The target is a bacterial acetyltransferase, with the sequence: MQVFIKEFNELSLDELYDILSLRNEVFIVEQNCAYEDCDGKDKFCYHVYYKEGKEIIAYARILKKGLSYEEVSIGRVIIKKPYRRKRLAFELMKNAIEFIQVSLKEDSIRLSSQVYAKGLYESLGFKEVSDEYLEDNIPHIEMIYNTKI

The starting design is a 64-residue minibinder: NENEKILDDFLSQIRRFISPEDEEFRKYIKELRKIAENGSKEELEEGMKELVEEFEDELMQQRR

The site has a hydrophobic patch around target Phe90, Leu120 and Tyr121, bordered by a basic loop from Arg84 to Arg87. The binder's third helix lies across both, with Met60 on the patch and Asp57 hydrogen-bonded to the target backbone from Arg85 to Ala89. Its first helix covers target Tyr116, and its tail, residues 61 to 64, runs past target Arg76 and Val77. All structures and outcomes here are computed, and no binding has been measured.

## Step 1: positions 58 and 62

With tyrosine in place of Glu58 and serine in place of Gln62, predicted affinity declines from that of the starting design. Tyr58 still rests against target Arg84 and Arg85 but cannot form the salt bridge to Arg85. Ser62 keeps a backbone hydrogen bond to target Arg76 and loses the bonds to Val77, Ser112 and Tyr121. Both mutations are dropped.

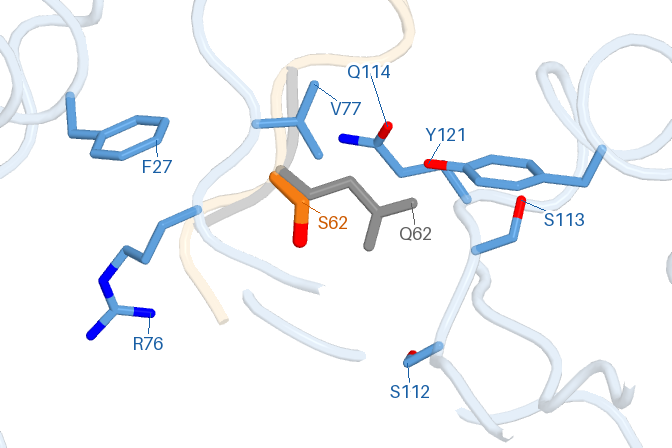
Serine in place of Gln62 near target Arg76, Val77, Ser112 and Tyr121, with the old side chain gray, the new one orange and target residues blue. Dashes in these pictures mark polar contacts in a single prediction; a bond that most other predictions lack is treated as absent in the text.

## Step 2: positions 61 and 64

Threonine in place of Gln61 and glutamine in place of Arg64 give a predicted improvement. Position 61 exchanges a hydrogen bond to target Arg84 for bonds to Gln31 and the Ile79 backbone, plus contact with Ile78. This closer fit may outweigh the loss of Arg64's salt bridges to target Glu135 and Asp136. The variant becomes the best design so far.

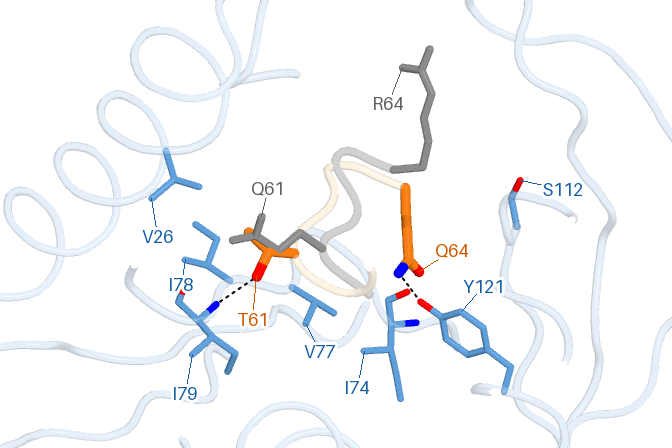
Threonine in place of Gln61 and glutamine in place of Arg64, near target Ile78, Ile79 and Ser112.

## Step 3: positions 54, 56 and 58

The modelled outcome of alanine in place of Glu54, tyrosine in place of Glu56 and proline in place of Glu58 is a large loss. The binder cannot be placed reliably, so its new contacts are unknown. Proline may disrupt the third helix, which also loses negative charge facing the target's basic loop. None of the mutations is kept.

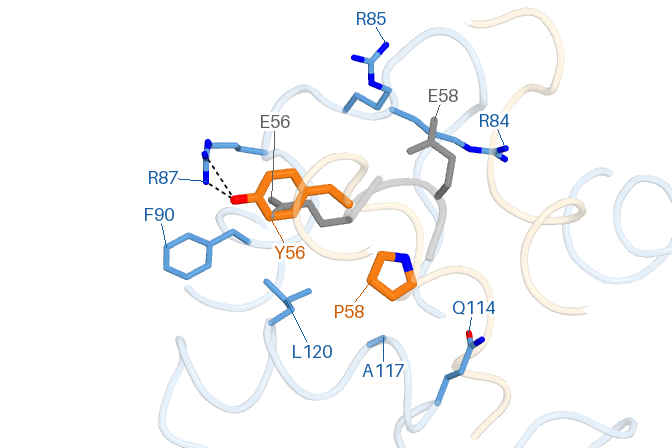
Tyrosine in place of Glu56 and proline in place of Glu58, near target Arg84, Arg85, Arg87 and Phe90.

## Step 4: positions 14, 58 and 61

With threonine in place of Ile14, isoleucine in place of Glu58 and methionine in place of Thr61, the binder is expected to bind far worse. Position 14 lets go of target Tyr116, and position 58 of target Arg85. Met61 finds nonpolar contacts with target Val26 and Val77 but lacks threonine's hydrogen bonds. Any of these losses could matter, and the variant is discarded.

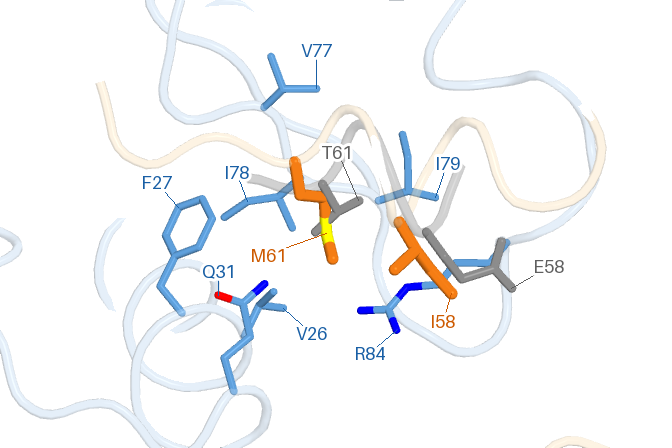
Methionine in place of Thr61 and isoleucine in place of Glu58, near target Val26, Val77, Ile78 and Arg84.

## Step 5: positions 17, 53 and 56

Tyrosine in place of Phe17, phenylalanine in place of Glu53 and alanine in place of Glu56 raise predicted affinity over the best design so far. Where Glu53 only grazes the surface, Phe53 spreads over target Phe90, Gly119, Leu120 and Ser123. Ala56 gives up a salt bridge to target Arg87 but stays on the patch, and Tyr17 adds a hydrogen bond to target Gln114. Burying more hydrophobic surface plausibly contributes, and all three mutations are carried forward.

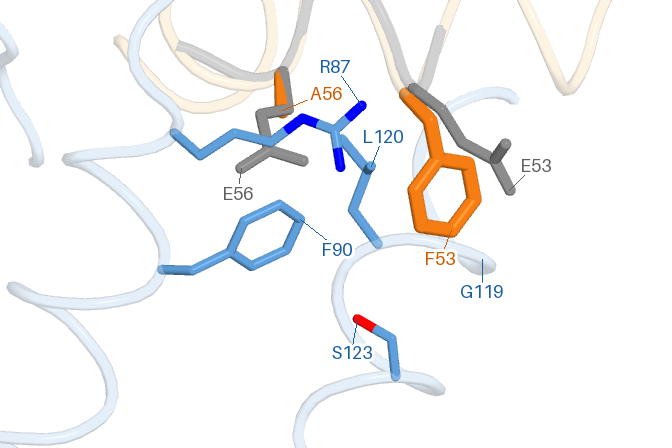
Alanine in place of Glu56 and phenylalanine in place of Glu53, near target Arg87, Phe90, Leu120 and Ser123.

## Step 6: positions 54 and 58

Phenylalanine in place of Glu54 and lysine in place of Glu58 amount to a large predicted setback. Phe54 forfeits a salt bridge to target Arg85. Lys58 gains one to target Glu30 but brings positive charge close to Arg84, where repulsion is likely. The pair is dropped.

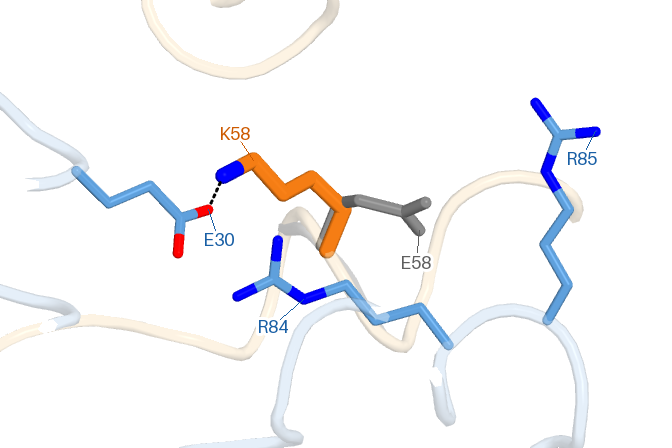
Lysine in place of Glu58, near target Glu30, Arg84 and Arg85.

## Step 7: positions 22 and 55

For glutamine in place of Asp22 and histidine in place of Phe55, the computed outcome is a loss of engagement. Neutral Gln22 cannot maintain the salt bridge to target Arg85. His55 still touches that arginine, though with a smaller, more polar ring. A looser hold on it may explain the result, and neither mutation stays.

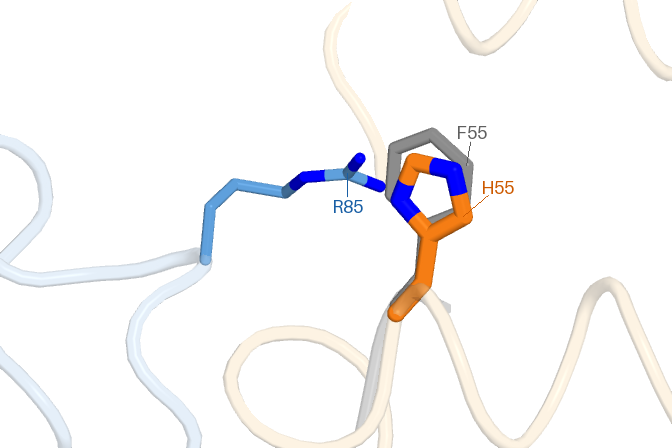
Histidine in place of Phe55, beside target Arg85.

## Step 8: positions 14 and 52

With valine in place of Ile14 and proline in place of Val52, the binder ends up with weaker predicted binding. The positions keep their respective partners, target Tyr116 and Leu120, so the contacts explain little. Proline may strain the third helix, since it has no amide hydrogen to donate. The best design so far stands.

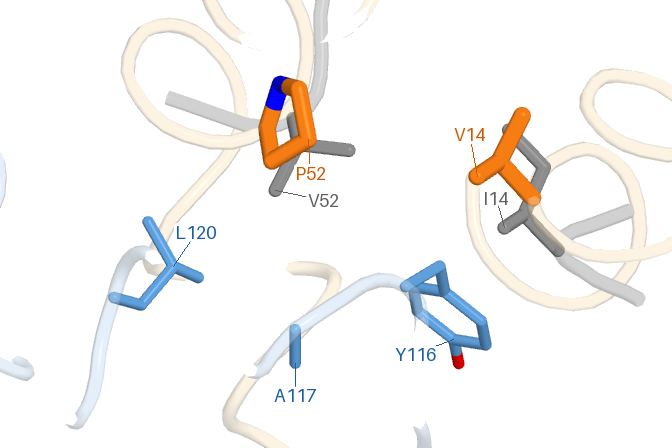
Proline in place of Val52 and valine in place of Ile14, near target Tyr116, Ala117 and Leu120.

## Step 9: positions 53, 55 and 61

Methionine in place of Phe53, glutamine in place of Phe55 and valine in place of Thr61 lower predicted affinity. Met53 no longer reaches target Gly119 or Ser123. Val61 has threonine's shape without its hydroxyl and loses the bond to the backbone of target Ile79. A new hydrogen bond from Gln55 to target Arg85 apparently does not compensate, and the variant is set aside.

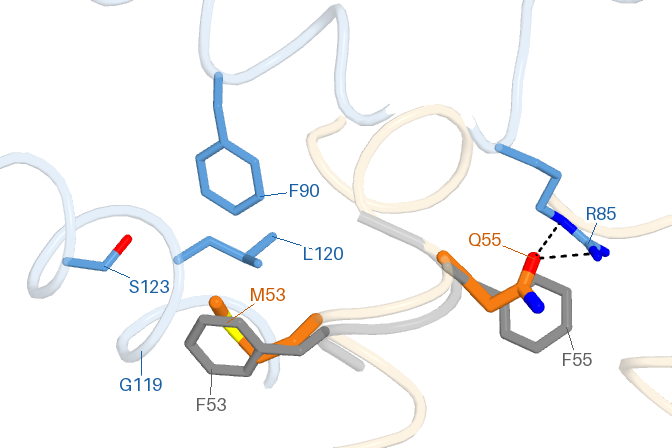
Methionine in place of Phe53 and glutamine in place of Phe55, near target Arg85, Phe90 and Leu120.

## Step 10: positions 60 and 61

Leucine in place of Met60 and glutamine in place of Thr61 make a neutral change in the prediction. Leu60 meets the same target residues as methionine: Ala89, Phe90, Leu120 and Tyr121. Gln61 loses threonine's hydrogen bonds, perhaps offset by new ones from binder Gln62 to target Arg76 and Tyr121. The best design so far is retained.

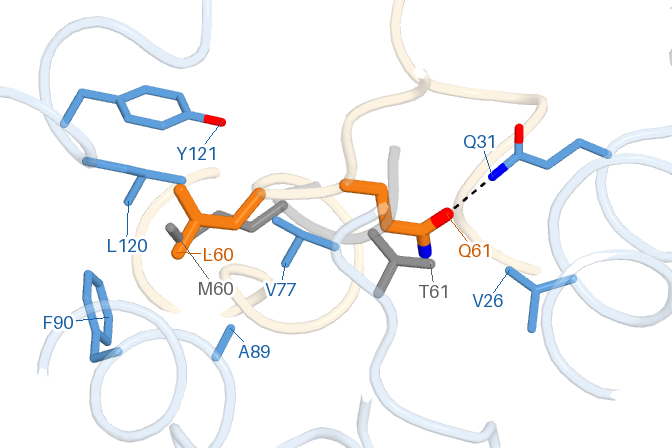
Leucine in place of Met60 and glutamine in place of Thr61, near target Gln31, Phe90, Leu120 and Tyr121.

## Step 11: positions 55 and 59

The outcome of valine in place of Phe55 and phenylalanine in place of Leu59 is a predicted loss. Position 59 moves from target Tyr116 to Gln114 and Ala117, and binder Ile14 also leaves that tyrosine. Val55 still contacts target Arg85, but its branched side chain generally suits helices less well. Neither mutation is kept.

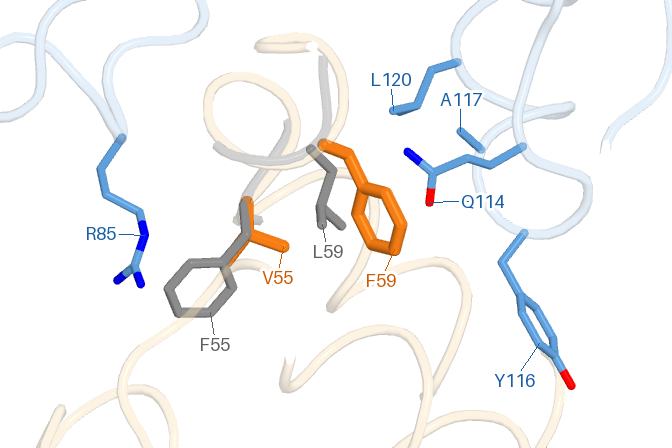
Phenylalanine in place of Leu59 and valine in place of Phe55, near target Arg85, Gln114, Tyr116 and Ala117.

## Step 12: positions 14 and 55

With valine in place of Ile14 and leucine in place of Phe55, the binder is expected to bind worse. Val14 remains on target Tyr116 and Leu55 on target Arg85, so the contacts offer no clear cause. The smaller side chains may simply fill the space less fully. Both are dropped.

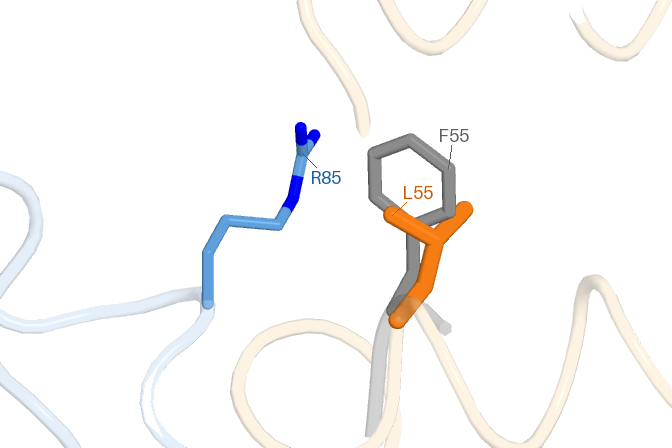
Leucine in place of Phe55, beside target Arg85.

## Step 13: positions 60, 63 and 64

With tyrosine in place of Met60 and methionine in place of both Arg63 and Gln64, modelled affinity declines. Tyr60 reaches target Met93 and bonds to the Leu120 backbone, while Met64 adds bonds to target Arg76. However, position 63 loses target Cys33, and binder Thr61 loses target Gln31 and Ile78. The new contacts may come at the expense of the tail's fit, and the variant is discarded.

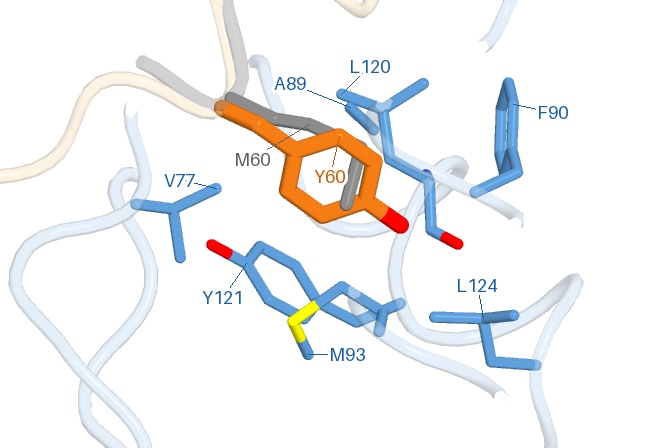
Tyrosine in place of Met60, near target Phe90, Met93, Leu120 and Tyr121.

## Step 14: positions 13 and 58

Glutamate in place of Gln13 and arginine in place of Glu58 bring a large predicted setback. Glu13 keeps target Tyr116 and adds Ile138. Arg58, like the earlier lysine, pairs with target Glu30 while sitting near the positive Arg84. The repetition suggests that a cation is poorly suited here, and neither mutation stays.

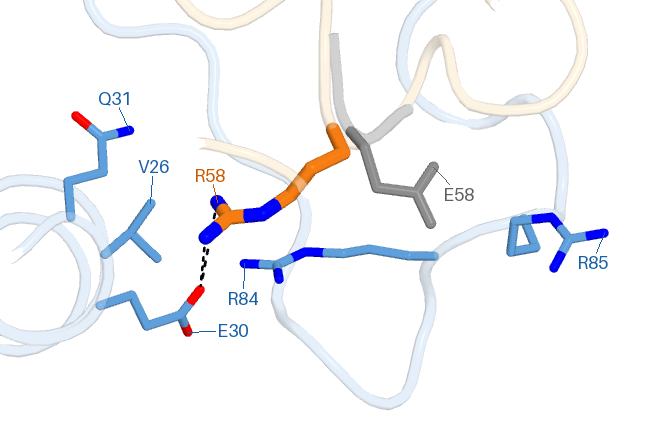
Arginine in place of Glu58, near target Glu30, Arg84 and Arg85.

## Step 15: positions 24, 57 and 61

For tryptophan in place of both Glu24 and Asp57, with tyrosine in place of Thr61, the computed outcome is a large loss. Trp24 stays against target Arg85, but Tyr61 makes only glancing contact and the binder shifts. Trp57 loses aspartate's hydrogen bonds to the target backbone where the basic loop enters a helix. Such a site typically offers amide groups that suit a small carboxylate, which an indole cannot imitate. The variant is set aside.

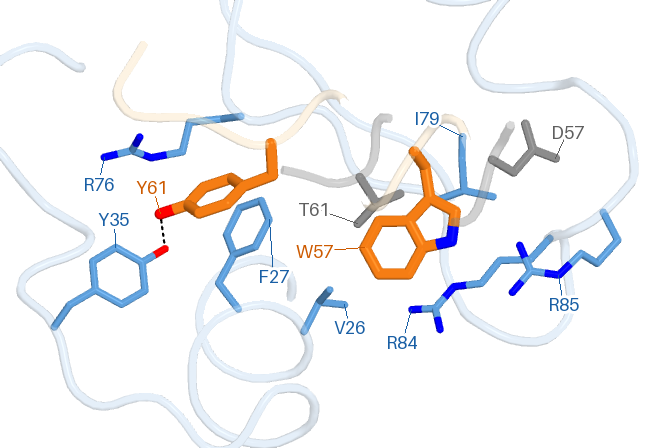
Tryptophan in place of Asp57 and tyrosine in place of Thr61, near target Val26, Arg76, Ile79 and Arg84.

## Step 16: positions 13 and 54

With tryptophan in place of Gln13 and leucine in place of Glu54, the binder ends up with stronger predicted binding. Trp13 keeps target Tyr116, extends to Ala117 and hydrogen-bonds to Gln114. Leu54 gives up a salt bridge to target Arg85, but binder Glu24 and Glu58 now pair with that arginine, which may cover the loss. Both mutations are kept.

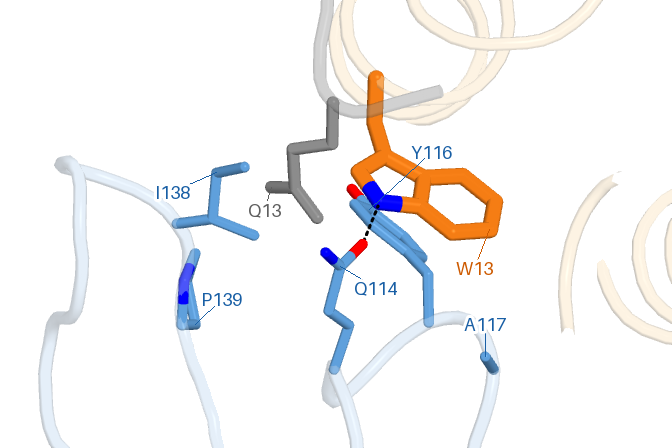
Tryptophan in place of Gln13, near target Gln114, Tyr116 and Ala117.

## What the target wants

The best design overall combines steps 2, 5 and 16. Its interface is modelled with confidence, and it is predicted to bind far better than the start.

Its sequence is: NENEKILDDFLSWIRRYISPEDEEFRKYIKELRKIAENGSKEELEEGMKELVFLFADELMTQRQ

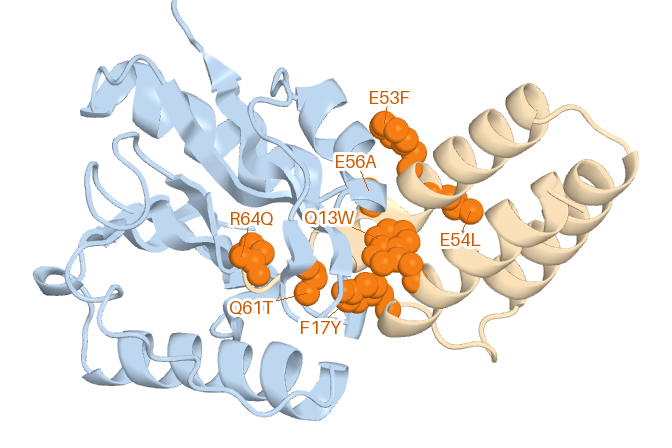
The whole final complex, with the target pale blue, the binder pale orange and side chains that differ from the start as orange spheres.

Every step changes several residues, so preferences at single positions are inferences. At the target's basic loop, the predictions favor acidic binder residues: Asp57 to bind the backbone, and Asp22, Glu24 and Glu58 to pair with target Arg85, against which binder Phe55 also rests. The acids at binder positions 54 and 56 appear dispensable.

On the hydrophobic patch, they favor binder Phe53, a small Ala56 and Met60, where leucine seems tolerated. Around target Tyr116 and Gln114, they favor aromatic side chains that can hydrogen-bond, as binder Trp13 and Tyr17 do. In the tail, they favor a compact, polar Thr61, with Gln62 and Arg63 retained and glutamine at 64.

The predictions argue against positive charge at binder position 58, bulk at 57, large hydrophobic or aromatic side chains at 61, smaller side chains at 14 and 55, and proline within the third helix.